# Fitting a Nanobody to an Acylphosphatase

The surface this nanobody covers is mostly the side of one helix, together with a neighbouring loop, and it mixes small, aliphatic, aromatic and charged side chains. It belongs to an acylphosphatase from Candidatus Roizmanbacteria. All structures and binding effects described here are computed, not measured.

Target sequence: MLTRAHLYVIGDVIKVGFRAWARIQIHAYNLTGWIRNVYHKPEIFGPHGGVEMVLQGKEQDIQGAIEAIRQGSPFSRIDDIEIKHEDPTETFQEFTVLKSESFNHRG

Starting nanobody: EVQLVESGGGLVQAGGSLRLSCAASGSTVSTNFVGWYRQAPGKQRVVVASIIDADKTGYSNSVKGRFTISRDNAKNTVYLQMNSLKPEDTAVYYCWLLDDNMDLYWGQGTQVTVSS

A model of the two together, with the target as the first chain:
């Protein structure tokens, strides 16, 4: 059964290779969706921004990926992950890194 | 297009060593994120070693101190030196490359089998 999770990852997760690390972890779990940096929603991420992700696939694969993400990478610090379970109203062909939500690439 | 070709796998006794190589073409290993993952039969893929951001290296806990990732920029090649091998290291090893567009590439893999 196709399920969808929307993740808001808070911490030192911008510009420290977190998206690269997450991309590789999500590949291991056969999931689709997207990831992006978000710089301008301080009510969610605080003043320094964070990472927004959507994962679609089997529930157990999503849970495995979330656990891998909670462990973090040697290149980042995760302070919190907010998870919203949503109805999958669309499908994705792959897992894509999207353009940052607010402005210039900080890569 | 980016192509990655792994080599150096084989059969080795526990406690032995192997050096894996990954020749890249169509992209450069010096300016991109590179690494290795492995997949044992019936298991999830596991990232074992990586070079991300200006030569920062990372290792999974299961291989720290035994495996060393490196690259030779002149040969556009990534290496994985595997020492003190254990039967649980038995897997297909894949190198991967993540380019500046965040597109992920991996090779066909090379089999490593560690006998007890």
């Amino acid at each position: 059964m196709l399920t969808r999770a929307h993740l808001y990852v808070i911490g030192d997760v911008i510009k420290v290779g977190f998206r690269a690390w997450a991309r590789i972890q999500i590949h291991a779990y056969n999931l689709t969706g997207w990831i992006r940096n978000v710089y301008h929603k301080p009510e969610i991420f605080g003043p320094h921004g964070g990472v927004e992700m959507v994962l679609q696939g089997k529930e157990q694969d999503i849970q495995g990926a979330i656990e891998a993400i909670r462990q973090g990478s040697p290149f980042s610090r995760i302070d919190d992950i907010e998870i919203k379970h949503e109805d999958p109203t669309e499908t994705f062909q792959e897992f894509t890194v999207l353009k940052s939500e607010s402005f210039n690439h900080r890569g | 297009e980016v192509q990655l070709v792994e080599s150096g796998g084989g059969l080795v006794q526990a406690g032995g060593s192997l050096r894996l190589s990954c020749a890249a073409s169509g992209s450069t290993v010096s300016t991109n994120f590179v690494g290795w993952y492995r997949q044992a039969p019936g298991k999830q893929r596991v990232v074992v070693a990586s070079i991300i951001d200006a030569d920062k290296t990372g290792y999974s806990n299961s291989v720290k101190g035994r495996f060393t990732i490196s690259r030779d920029n002149a040969k556009n090649t990534v290496y994985l030196q595997m020492n003190s091998l254990k039967p649980e290291d038995t897997a297909v090893y894949y190198c991967w490359l993540l380019d500046d567009n965040m597109d992920l590439y991996w090779g066909q893999g090379t089999q490593v089998t560690v006998s007890s």

Numbering runs sequentially along each chain and follows no antibody scheme. At the start, the binder's CDR3 loop lies against the target helix from R19 to H27, while CDR1 touches target A20 and CDR2 reaches target G17 and the loop residue F75. Framework residues extend the interface to target A28 and Y29.

Each mutant is built on the best design so far, called the baseline, and compared with it. Mutations always refer to the binder.

## 1. I52W

Binder I52, in CDR2, rests against target G17 and F75. Replacing it with tryptophan is predicted to be harmful. The mutant has no reliable docked structure, so its contacts are unknown, but the broad indole may be difficult to fit between helix and loop. The baseline stays.

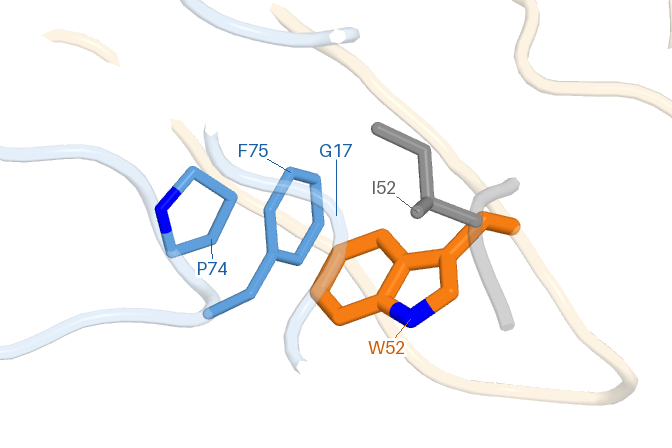
I52W is shown near target G17, P74 and F75, with the old side chain in gray, the new one in orange and target residues in blue. In every panel, a dashed line is a polar contact in that particular model; the description keeps to bonds found in a majority of the models.

## 2. I52F and L104N

Phenylalanine takes the same CDR2 site, while asparagine replaces CDR3 L104, which touches target I24 and H27. Predicted affinity falls, and neither mutation is kept. The binding arrangement is uncertain. Crowding at position 52 or the loss of a nonpolar contact at 104 could each be responsible.

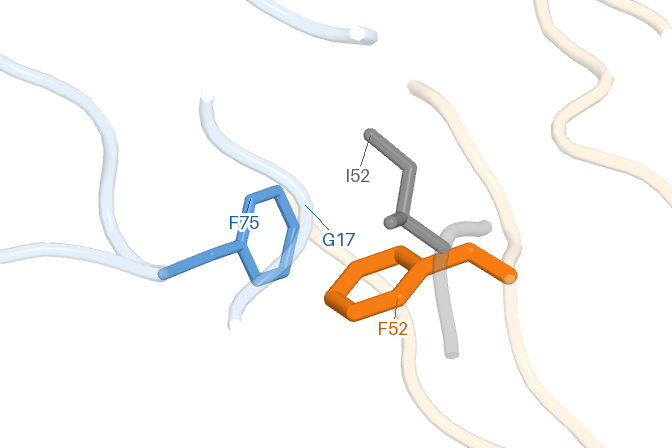
I52F is overlaid on the earlier design's pose beside target G17 and F75.

## 3. G58H

Binder G58, in CDR2, has no side chain and only grazes target P74 and F75. With histidine here, predicted affinity is higher. The new ring lies against target W21 and P74, probably filling space that glycine leaves empty with a flat surface suited to those two rings. G58H enters the baseline.

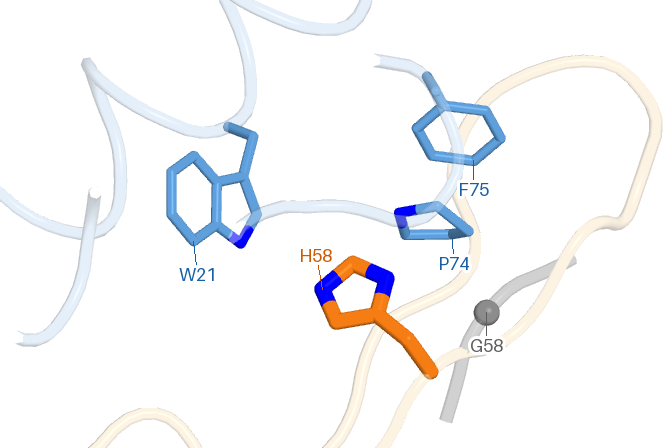
G58H is shown with target W21, P74 and F75.

## 4. W96Q and L98M

Both positions belong to CDR3: W96 touches target I24, and L98 touches target A20 and I24. The double mutant is a much poorer predicted binder and is discarded. It cannot be placed with confidence. Exchanging a large aromatic side chain for a polar amide plausibly uncovers target I24, although the methionine may share the blame.

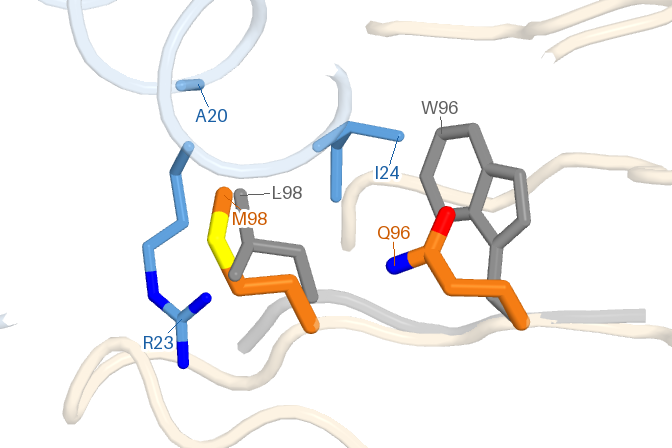
W96Q and L98M are overlaid on the earlier design's pose beside target A20, R23 and I24.

## 5. I52D

In the present baseline, binder I52 contacts target F75. Aspartate, shorter and negatively charged, lowers predicted affinity and is not retained. No dependable complex emerges. In these surroundings, the carboxylate may give up nonpolar contact without finding a polar partner in return.

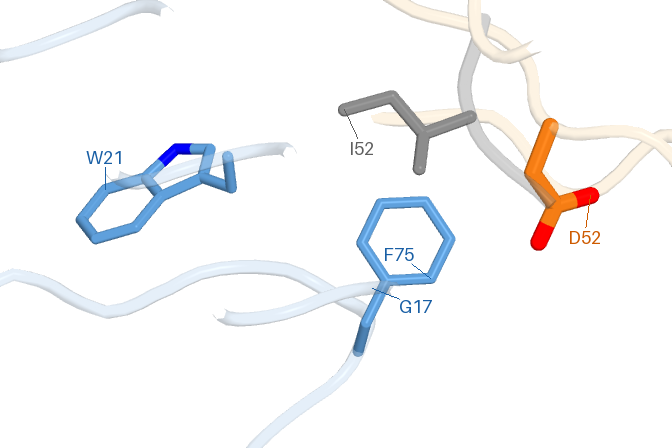
I52D is shown with target G17, W21 and F75.

## 6. F33M

Binder F33, in CDR1, covers target A20. The methionine mutant is a poorer predicted binder, so phenylalanine remains. Its position on the target is unresolved, but with these neighbours a flexible chain may cover the small alanine less well than a rigid ring does.

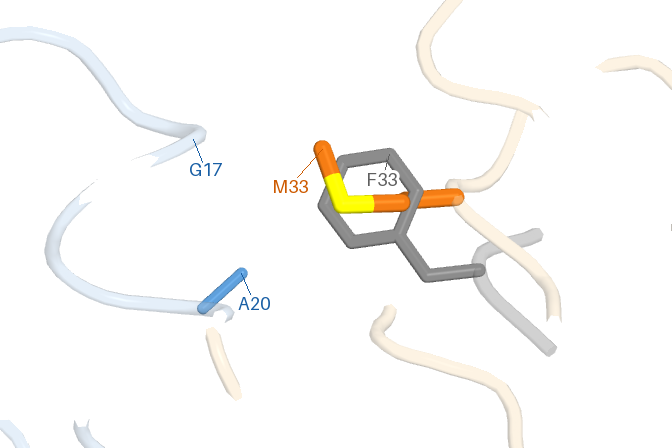
F33M is shown with target G17 and A20.

## 7. L104I

This mutation moves the branch point of the CDR3 side chain that touches target I24 and H27. It is predicted to be harmful, and leucine stays. There is no trustworthy pose to inspect. Because the two residues are isomers of similar hydrophobicity, the result suggests that shape matters here.

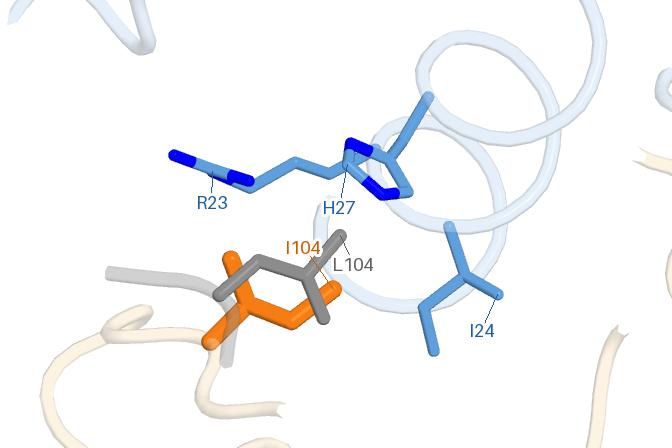
L104I is shown with target R23, I24 and H27.

## 8. N32I, F33M and L98I

In CDR1, N32 has no consistent contact with the target and F33 covers target A20. In CDR3, L98 touches target A20 and I24. When all three change, predicted affinity rises sharply, and the mutant becomes the baseline.

Binder I32 now reaches target V16, M33 touches target A20 and W21, and I98 meets target A20 and R23. Binder H58 adds a contact with target G72. In the framework, Y37 gains a hydrogen bond to target H27, and Q44 trades one with target D61 for one with the backbone of target A28.

Broader nonpolar coverage of the helix is a likely explanation, though no single mutation can take the credit. F33M is predicted to be harmful alone, so either its partners outweigh its cost or they change how it fits.

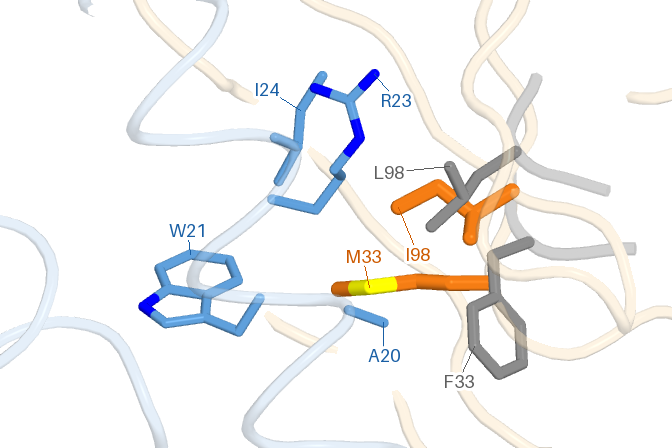
F33M and L98I are shown with target A20, W21, R23 and I24.

## 9. I32A, T57I and L104F

Binder I32 touches target V16, T57 in CDR2 brushes target F75, and L104 lies against target R23, I24 and H27. Predicted affinity is much lower for the triple mutant, which is set aside. Its docking is unreliable. Alanine may be too short to reach target V16 and phenylalanine too bulky at 104, while the effect of T57I cannot be separated from theirs.

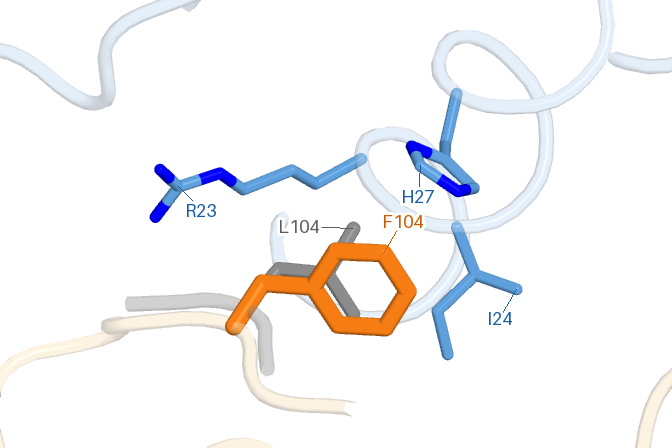
L104F is shown with target R23, I24 and H27.

## 10. H58W, M102L and L104E

Binder H58 contacts target W21, G72 and P74. In CDR3, M102 contacts target R19, A20 and V97, and L104 contacts target R23, I24 and H27. The combination is predicted to be very harmful, leaving the baseline unchanged. No convincing complex forms in the prediction. A larger ring at 58, a branched chain at 102 and a charge beside target I24 could each disturb the fit.

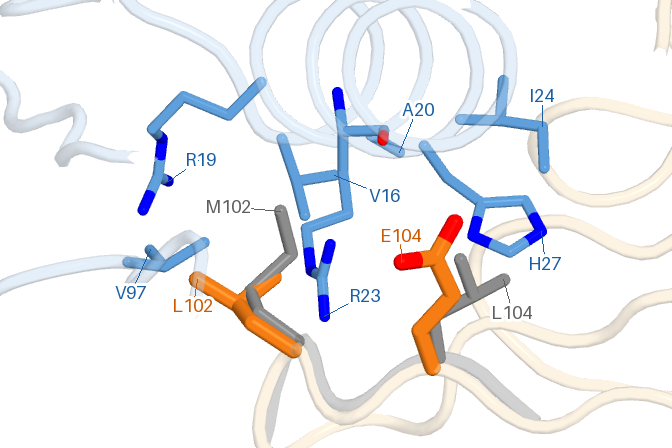
M102L and L104E are overlaid on the earlier design's pose beside target V16, R19, A20, R23, I24, H27 and V97.

## 11. S50T and I52D

These CDR2 residues are close neighbours: S50 has marginal contact with target W21, and I52 touches target G17 and F75. The pair is predicted to be helpful, and both are carried forward.

Binder T50 lies against target W21 and F75, while D52 keeps only the F75 contact. Binder M33 picks up target G17 and V47 gains target Q25, although H58 loses target G72. Threonine's extra methyl group may supply packing that makes aspartate tolerable. This would fit the result of I52D alone, but the baseline has also changed since then, and S50T is not tested separately.

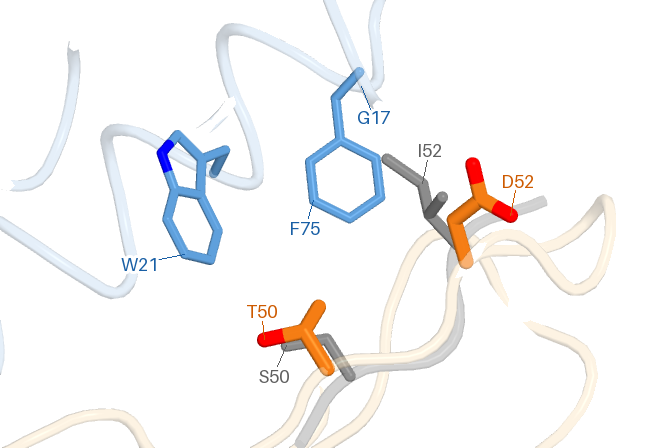
S50T and I52D are shown with target G17, W21 and F75.

## 12. K56I

Binder K56, in CDR2, only skims target P74 and F75. With isoleucine in its place, predicted affinity drops steeply, so lysine is kept. The mutant has no well-defined pose, and the light original contacts do not explain so large an effect. Lysine's reach or charge may matter to the CDR2 loop itself.

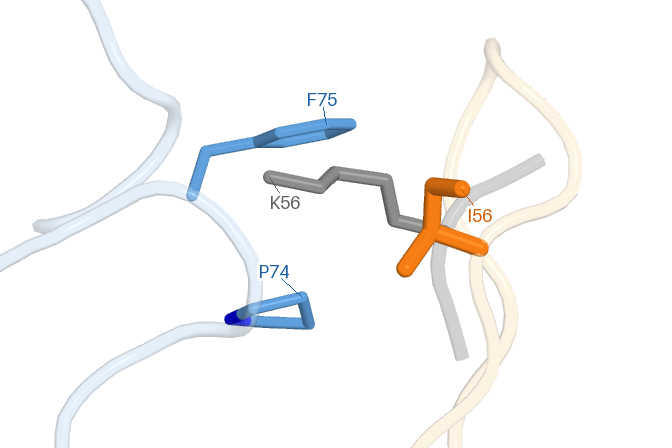
K56I is shown with target P74 and F75.

## 13. I32H

Histidine replaces the CDR1 isoleucine that touches target V16. The result is a far poorer predicted binder, and I32 stays. H32 makes no lasting target contact. Elsewhere, binder R45 gains target H27 and K56 gains target P74, while V47 loses target Q25. This single mutation suggests that target V16 is better served by an aliphatic partner than by a polar ring.

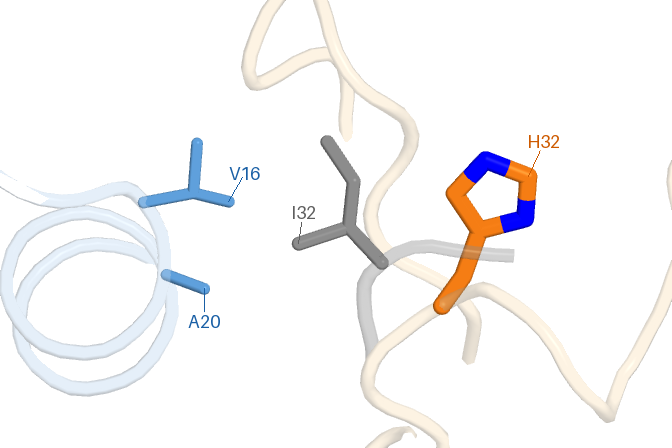
I32H is shown with target V16 and A20.

## 14. I98W

Binder I98 sits against target A20 and R23, in the middle of the covered helix. Tryptophan is predicted to be strongly harmful and is rejected. The complex cannot be modelled with confidence, but an indole probably needs more room than this central site offers.

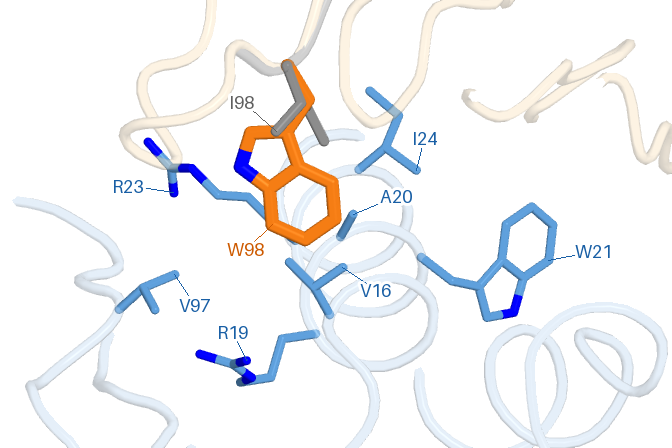
I98W is overlaid on the earlier design's pose beside target V16, R19, A20, W21, R23, I24 and V97.

## 15. D103N

Binder D103, in CDR3, makes only glancing contact with target R23. Asparagine keeps nearly the same shape without the charge. Predicted affinity rises, and the mutation joins the baseline.

N103 is just as marginal a partner for target R23. Across the interface, target P74 gains contact with binder K56 and loses it with H58. These shifts do not explain the gain, though the result cautions against assuming that an acid near an arginine must help.

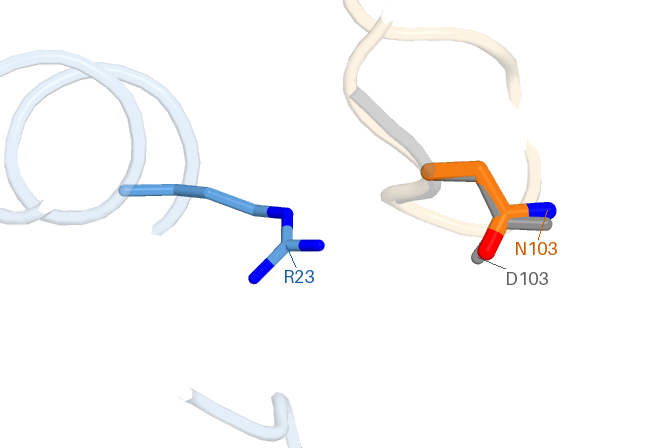
D103N is shown with target R23.

## 16. M102Y

Binder M102 touches target V16, R19, A20 and V97, and its backbone forms a hydrogen bond with target R23. Predicted affinity is far lower with tyrosine, so methionine remains.

Y102 keeps the backbone bond and all those contacts except V16, and it adds a hydrogen bond to target R19. Farther away, binder M33 gains target W21 and H58 regains target P74. However, binder V47 loses target Q25, T50 loses target F75, and H58 loses a hydrogen bond to the backbone of target Q71. The rigid ring may shift the whole binder at a cost that one new bond cannot repay.

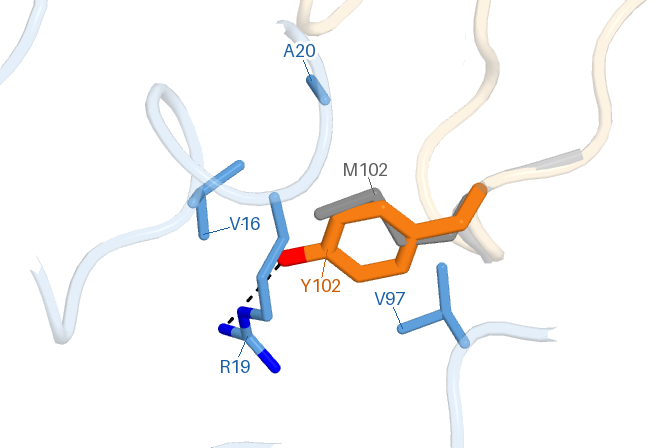
M102Y is shown with target V16, R19, A20 and V97.

## What the target wants from a binder

The best design is mutant 15, which carries N32I, F33M, S50T, I52D, G58H, L98I and D103N. Its modelled interface is confident, and its predicted affinity is much higher than that of the starting nanobody.

Final nanobody: EVQLVESGGGLVQAGGSLRLSCAASGSTVSTIMVGWYRQAPGKQRVVVATIDDADKTHYSNSVKGRFTISRDNAKNTVYLQMNSLKPEDTAVYYCWLIDDNMNLYWGQGTQVTVSS

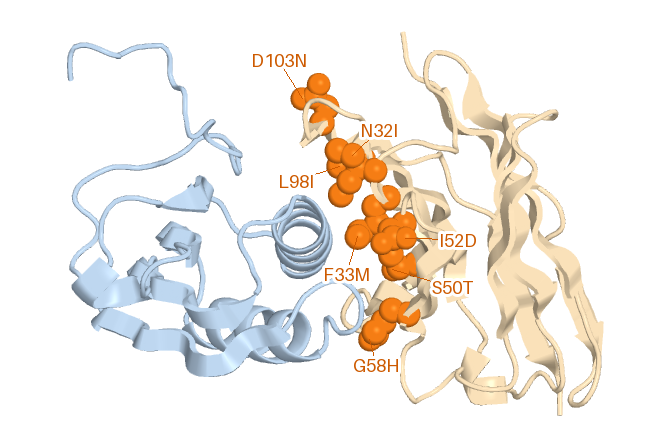
The final complex is shown with the target in pale blue, the binder in pale orange and the side chains that differ from the start as orange spheres.

Along the target helix, the predictions favor closely fitted nonpolar side chains. Binder I32 covers target V16, M33 and I98 flank target A20, and flexible M102 reaches from the helix to target V97. Binder W96 and L104 cover target I24. Framework Y37, Q44 and R45 supply hydrogen bonds at target H27 and A28, although those binder positions are never varied.

Around target W21, P74 and F75, the predictions favor histidine at binder position 58, lysine at 56, and threonine at 50 together with aspartate at 52. At 103, neutral asparagine is preferred to aspartate.

The changes to avoid are large aromatic rings at binder positions 52, 98 and 102, histidine at 32, and isoleucine at 56 or 104. F33M and I52D are favored only in combination with other mutations, so each is best judged together with its neighbours.